The target was the cell division protein ZapA from Hyphomicrobiales, or possibly one domain of it.

Target sequence: MPQIVVSIDGKTYRMACADGEEEHLTGLAADLDGRINELRGSFGEIGDLRITVMAAIMVSDELSEQRRRVAELEAELARAGSAGDLAATVGDQRLIEHLLGVSDIVERIAERLETGR

The binder was an antibody Fv, with its heavy and light chains each numbered sequentially.

Starting design: VH: EVQLLESGGGLVQPGGSLRLSCAASGFTFSWNAMSWVRQAPGKGLEWVSAIRATRRSTYYADSVKGRFTISRDNSKNTLYLQMNSLRDEDTAVYYCAKVIGPSPHYGMGDWGQGTLVTVSS VL: DIQMTQSPSSLSASVGDRVTITCQASQDISDLLNWYQQRPGKAPKLLIFEADYLHTGVPSRFSGSGSGTDFTFTISSLQPEDIATYYCQQSYDPPFTFGQGTKLEIK

Co-folded model of the target and the binder:
């Protein structure tokens, strides 16, 4: 099993990695390292564990918000599908009204032809 | 390295509207809460509004609730303050501030130069 | 709303003096108290967060202490560049209110 080495907050970690997932895991480590570095730039020396927990909570908060947004989008899509179904029904109603109008015209033309005008 | 550049201030009549913008650079905008703070001429600081990094929650001072709306566009690294129904007491320099963490419960570590809003008949 | 009351409203001191400013919250705010410096004509600058942590780049002559409702800001040896107005601010519960400010002048 391949391993990758990542650097997070100035410390190195060896991690087991499935074939083809090296770039993904390296990217995740770089993202976490970036968050820790920015937090450390603002908060200074408040403890390594605290900074790491803050970064973890930050990622968890973003995940929670993305889950909420996905739920909203799925609900909007379901309503748009329902609105589309209603629009199709209204379109069918308009077609029926059109056909009835054509039928009236044909009947009037037929009446004219029978009476000689 | 952190830069915050406010714009959109100016002279407006009572009852009018303005939209303030704050362009941010030098940090990952989407990782920080952002805030607006104002200062009337010769007066102290007054906290106005804040928004979480994830845009999940917005917060307002009582004096501006219902009239001001804070928002952010993380793809443009820009913070906004829409100000409606402006009053004489809204006259102030408005500062954009970067909160040092993802929620407004932390201090405001970097500040812009401010943009002046004058509400006058 | 949580009210923040600073004392004194203004202060004159000599270079080298120890300067103390206090801030009182109208309710318990734990340690979620920030201190800001605003030099004349400039934007504010964060000095201290969470009552006693120095923000990055802030000189060690600045310090803070306290928790609950009573907080103290200290300049151990006043320098000429410390002429400013100082504000406390609670970040415990919105609205995140400032104190009225303390204007510091050099004699």
């Amino acid at each position: 099993m391949p391993q990758i080495v990542v650097s997070i907050d100035g410390k190195t970690y060896r991690m087991a990695c499935a074939d083809g997932e090296e770039e993904h895991l390296t990217g995740l480590a770089a993202d976490l390292d970036g968050r820790i570095n920015e937090l450390r730039g603002s908060f200074g020396e408040i403890g390594d564990l605290r900074i790491t927990v803050m970064a973890a909570i930050m990622v968890s908060d973003e995940l929670s918000e993305q889950r909420r947004r996905v739920a909203e989008l799925e609900a909007e899509l379901a309503r748009a599908g329902s609105a589309g179904d209603l629009a199709a029904t209204v379109g069918d109603q308009r077609l029926i009204e059109h056909l009835l109008g054509v039928s009236d015209i044909v009947e009037r033309i037929a009446e004219r032809l029978e009476t000689g005008r | 390295e952190v830069q915050l550049l406010e714009s959109g201030g100016g002279l407006v009549q009572p009852g009018g509207s303005l939209r303030l913008s704050c362009a941010a650079s030098g940090f990952t905008f989407s990782w920080n809460a952002m805030s607006w703070v104002r200062q009337a001429p010769g007066k102290g600081l007054e906290w106005v509004s804040a928004i979480r990094a994830t845009r999940r929650s917005t917060y307002y001072a009582d004096s501006v609730k219902g009239r001001f709306t804070i928002s952010r566009d993380n793809s443009k690294n820009t913070l906004y303050l829409q100000m409606n129904s402006l009053r004489d007491e809204d006259t102030a320099v408005y500062y954009c501030a970067k909160v040092i963490g993802p929620s407004p419960h932390y201090g405001m570590g970097d500040w812009g130069q401010g943009t002046l809003v004058t509400v006058s008949s | 709303d949580i009210q923040m009351t600073q004392s004194p409203s203004s202060l004159s001191a000599s270079v080298g003096d120890r300067v103390t400013i206090t801030c009182q919250a109208s309710q318990d705010i734990s340690d979620l108290l920030n201190w800001y410096q605003q030099r004349p004509g400039k934007a504010p600058k964060l000095l201290i967060f969470e009552a006693d942590y120095l923000h990055t780049g802030v000189p060690s002559r600045f310090s803070g202490s306290g928790s609950g409702t009573d907080f103290t800001f200290t300049i151990s040896s006043l320098q000429p560049e410390d002429i400013a107005t100082y504000y406390c601010q609670q970040s415990y519960d919105p609205p995140f209110t400032f104190g009225q400010g303390t204007k510091l002048e050099i004699k």

The binding site was mostly helical, comprising target residues between Asp31 and Arg68, with Gly44 and Ile46 in a loop. It offered hydrophobic side chains, including Phe43, Ile46, Met54 and Met58, and charged ones, including Glu38, Arg50 and Asp61. All structures and binding outcomes described here were computed, not measured. Each variant was made from the best design so far, termed the parent, and compared with it.

Light T56N made no appreciable difference to predicted binding. Thr56, in CDR-L2, formed a hydrogen bond to the backbone of target Gly41, and Asn56 formed one too. The two small polar side chains appeared interchangeable in this role, and the parent was retained.

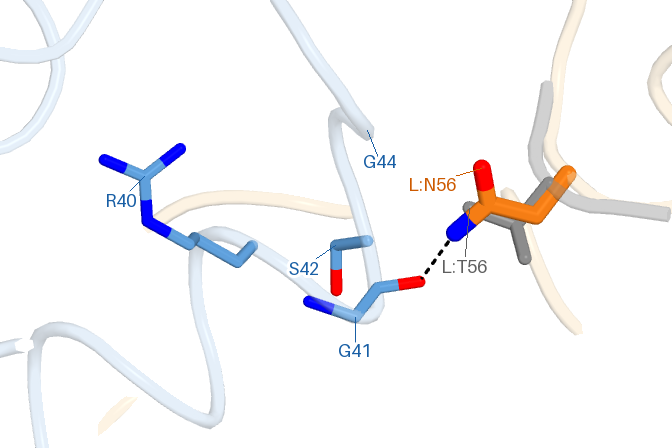
Light T56N with target Arg40, Gly41, Ser42 and Gly44, showing the old side chain in gray, the new one in orange and target residues in blue. In every panel, a dashed line is a polar contact in that particular model; the text goes by what most predictions agree on, which may be fewer bonds.

Light H55R was predicted to bind more tightly than the parent. His55, also in CDR-L2, only grazed target Ser42, whereas Arg55 formed a hydrogen bond to its backbone. The longer, flexible donor probably reached an acceptor that histidine could not, and this appeared to outweigh the loss of the bond between light Thr56 and target Gly41. The mutation was carried forward.

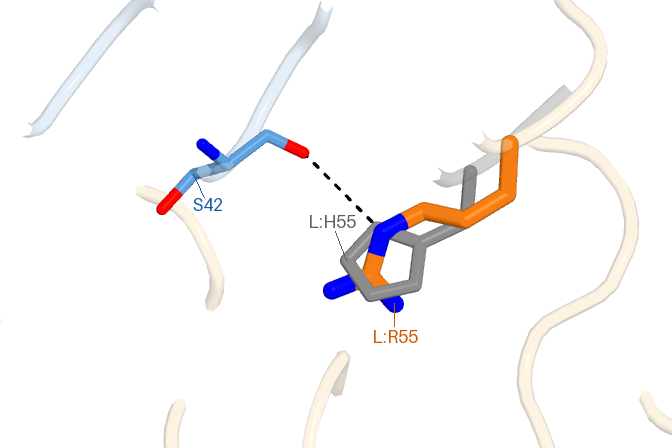
Light H55R with target Ser42.

For heavy Y106Q, the computed verdict was essentially unchanged binding. Tyr106, in CDR-H3, lay against target Phe43 and Met54, while Gln106 kept only the Phe43 contact. The backbone of heavy Ile100 gained a hydrogen bond to target Ser42, which may have offset the lost packing. The parent kept its tyrosine.

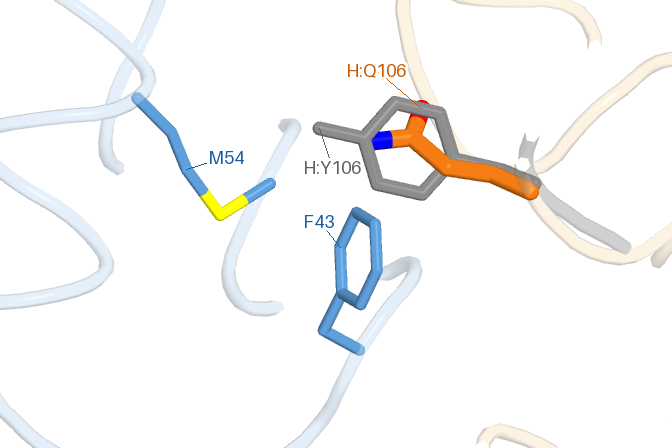
Heavy Y106Q with target Phe43 and Met54.

Light F49G made predicted binding much weaker. Although a framework residue, Phe49 rested against both Phe43 and Ile46 of the target. With glycine in its place, the binder could not be reliably positioned. Removing the ring presumably left a gap at this hydrophobic patch, and Phe49 was retained.

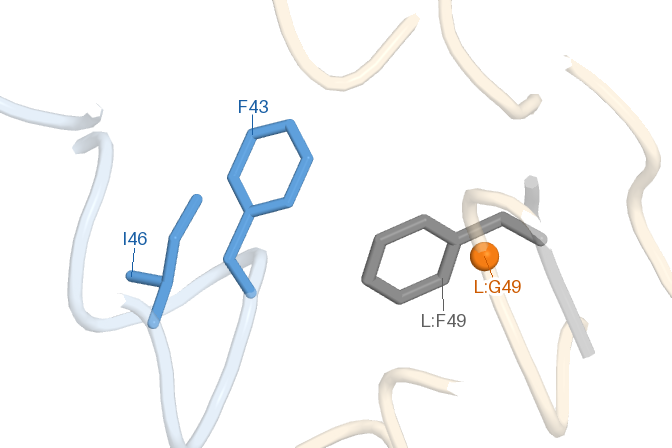
Light F49G with target Phe43 and Ile46.

Heavy R55H was expected to bind about as well as the parent. This CDR-H2 arginine had no persistent target contact in the parent, and histidine only brushed target Asp61 and Glu65. Neither side chain seemed to contribute much in this background, and the mutation was not adopted.

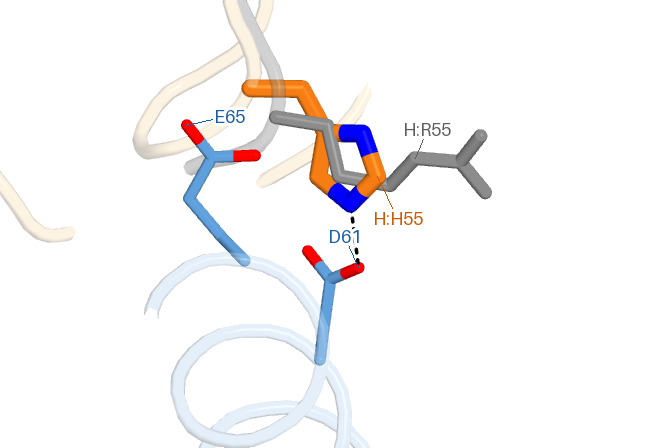
Heavy R55H with target Asp61 and Glu65.

The prediction for light Y53D was greatly reduced binding. Tyr53, in CDR-L2, covered Ile46 in the target loop. Asp53 gave up that contact and formed a salt bridge with target Arg50, which light Glu50 already engaged in the parent. A second acid for the same arginine was apparently a poor substitute for an aromatic ring against a hydrophobic side chain. Tyr53 was kept.

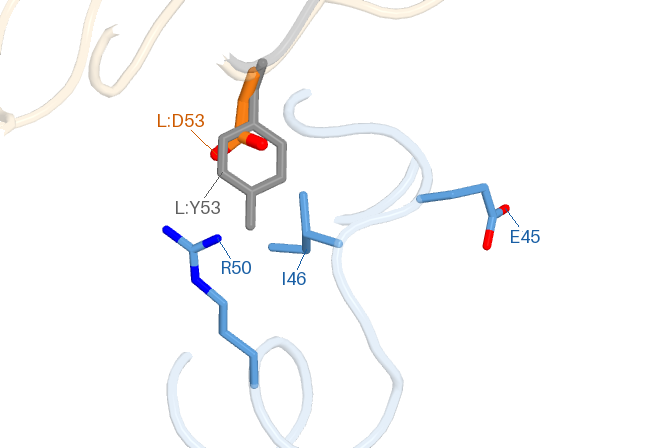
Light Y53D with target Glu45, Ile46 and Arg50.

Heavy F27L weakened modelled binding substantially. Phe27, in CDR-H1, had only marginal contact with target Glu38, and Leu27 had no lasting target contact. The larger change was next door, where heavy Thr28 lost both its backbone and side-chain hydrogen bonds to Glu38. A new salt bridge from heavy Lys98 to Glu38 did not compensate. Phe27 probably supported the loop shape that presented Thr28, and it was retained.

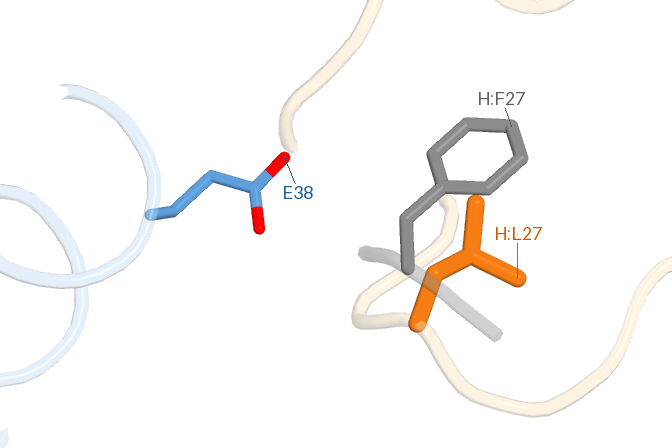
Heavy F27L with target Glu38.

Heavy Y106L was predicted to bind more loosely than the parent. Like glutamine before it, leucine kept the contact with target Phe43 and lost the one with Met54, but this time no new hydrogen bond appeared elsewhere. That difference may explain the two outcomes, and hydrophobicity alone did not seem to replace the reach of tyrosine. The parent was unchanged.

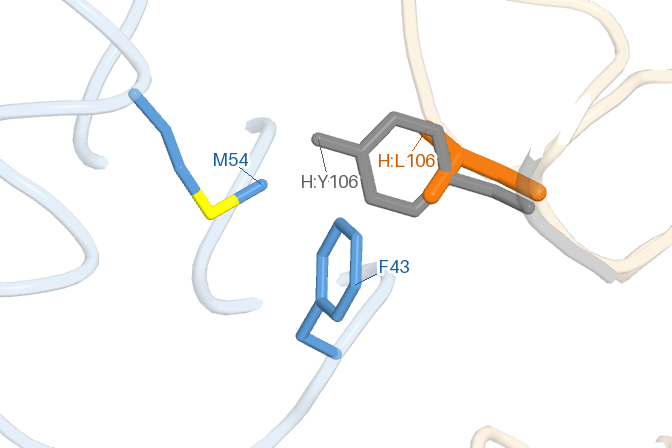
Heavy Y106L with target Phe43 and Met54.

For heavy I100V, the computed verdict was reduced binding. Ile100, in CDR-H3, sat against target Ser42 and Phe43, as did Val100. The contact partners therefore did not explain the result, although valine is one carbon smaller and may have filled the space less completely. The mutation was discarded.

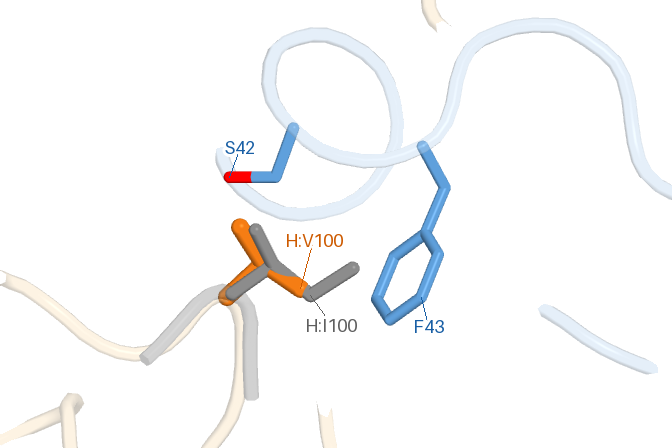
Heavy I100V with target Ser42 and Phe43.

Heavy W31R made predicted binding far weaker. Trp31, in CDR-H1, spread across target Gly34, Arg35, Glu38 and Met58. Arginine still lay against Arg35 and Met58 and formed salt bridges with target Asp31 and Glu38, but it brought a positive charge close to Arg35. Heavy Thr28 also lost its backbone hydrogen bond to Glu38. The new ion pairs seemingly could not make up for the repulsion, the missing bond and the loss of the broad indole surface. Trp31 was retained.

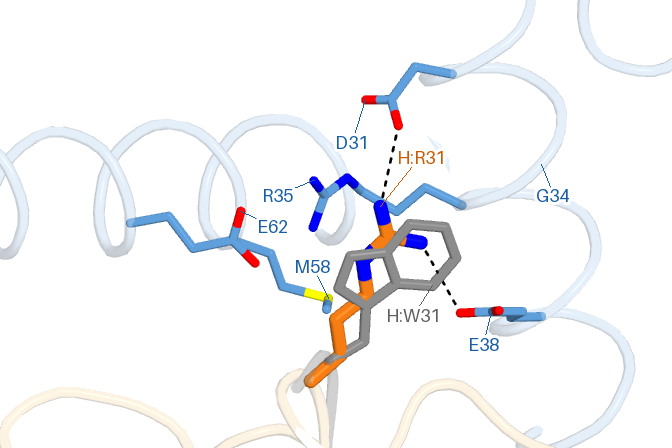
Heavy W31R with target Asp31, Gly34, Arg35, Glu38, Met58 and Glu62.

Heavy I100M was expected to bind more tightly than the parent. Methionine met the same target residues as isoleucine, Ser42 and Phe43, while heavy Pro102 lost its contact with target Met58. These contacts did not account for the gain. Together with the valine result, however, it suggested that a longer, more flexible hydrophobic side chain fitted this position better. The mutation was carried forward.

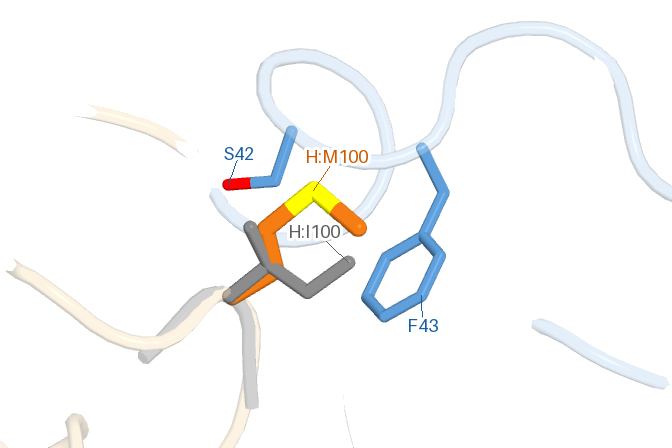
Heavy I100M with target Ser42 and Phe43.

The prediction for heavy T54F was improved binding. In the parent, Thr54 of CDR-H2 formed a hydrogen bond to target Asp61 and lay against Glu62. Phe54 gave up the bond but packed along target Met58, Asp61, Glu62 and Glu65. Covering the methionine and the nonpolar portions of the acidic side chains probably outweighed both the lost bond and a new close approach between heavy Arg55 and the like-charged target Arg68. This variant became the parent.

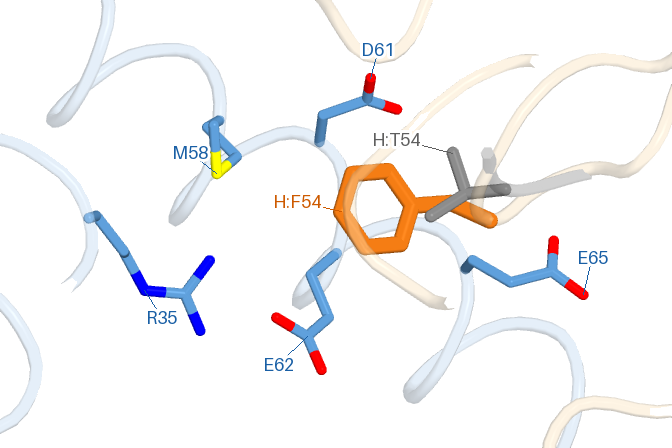
Heavy T54F with target Arg35, Met58, Asp61, Glu62 and Glu65.

Heavy K98T made modelled binding weaker. Lys98, at the base of CDR-H3, touched target Ser42 only lightly, and Thr98 made no consistent target contact. So small a change in contacts left the outcome largely unexplained. The lysine may have supported the loop or supplied a favorable charge near target Glu38, and it was kept.

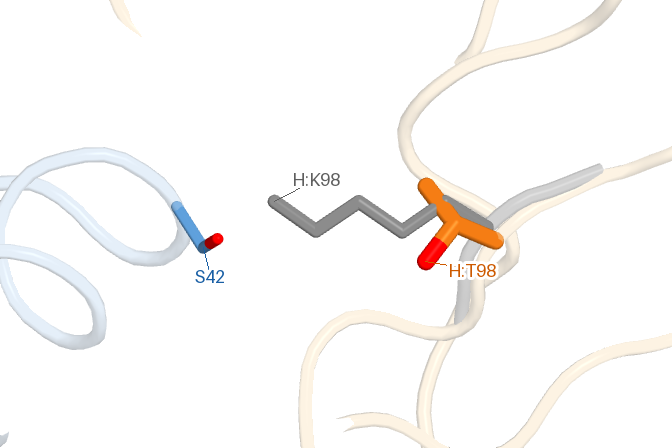
Heavy K98T with target Ser42.

Light E50R was predicted to bind far more loosely than the parent. Glu50, in CDR-L2, formed a salt bridge with target Arg50, and after the charge reversal no dependable binding arrangement was obtained. The likely cause was that an attractive pair had been replaced by two opposed positive charges. Glu50 was retained.

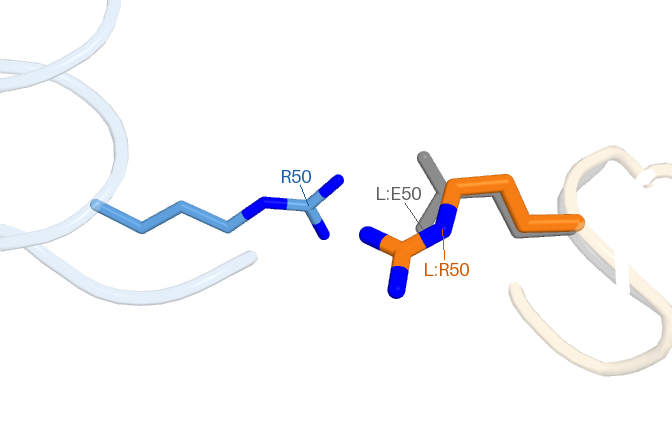
Light E50R, laid onto the earlier design's pose, with target Arg50.

The best design overall combined light H55R, heavy I100M and heavy T54F. It was predicted to bind far more strongly than the starting design, and its interface was modelled with confidence.

Final design: VH: EVQLLESGGGLVQPGGSLRLSCAASGFTFSWNAMSWVRQAPGKGLEWVSAIRAFRRSTYYADSVKGRFTISRDNSKNTLYLQMNSLRDEDTAVYYCAKVMGPSPHYGMGDWGQGTLVTVSS VL: DIQMTQSPSSLSASVGDRVTITCQASQDISDLLNWYQQRPGKAPKLLIFEADYLRTGVPSRFSGSGSGTDFTFTISSLQPEDIATYYCQQSYDPPFTFGQGTKLEIK

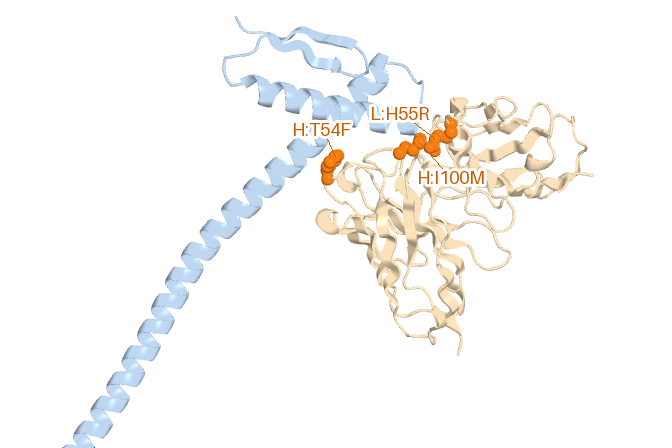
The whole final complex, with the target in pale blue, the binder in pale orange and the side chains that differ from the start as orange spheres.

Taken together, the predictions favored large hydrophobic side chains over the target's nonpolar surfaces. Around target Phe43 and Ile46, these were aromatic rings at light 49 and 53 and methionine at heavy 100. Heavy Tyr106 spanned target Phe43 and Met54, although glutamine was tolerated there. Near target Met58, the predictions favored tryptophan at heavy 31 and phenylalanine at heavy 54.

The preferred polar contacts were an acid at light 50 opposite target Arg50, arginine at light 55 reaching the backbone of target Ser42, and heavy Thr28 bonded to target Glu38. Heavy Arg52 paired with target Asp61 in both the starting and final designs but was never varied. Heavy Arg55 paired with target Glu65 in the final design, though that position, like light 56, had tolerated a substitution earlier.

The predictions disfavored shrinking the side chains at light 49 or heavy 100, placing leucine at heavy 106, trading aromatic packing for salt bridges, and setting positive charges against target Arg35 or Arg50. They also favored keeping heavy Phe27 and Lys98, which mattered despite making little direct contact with the target.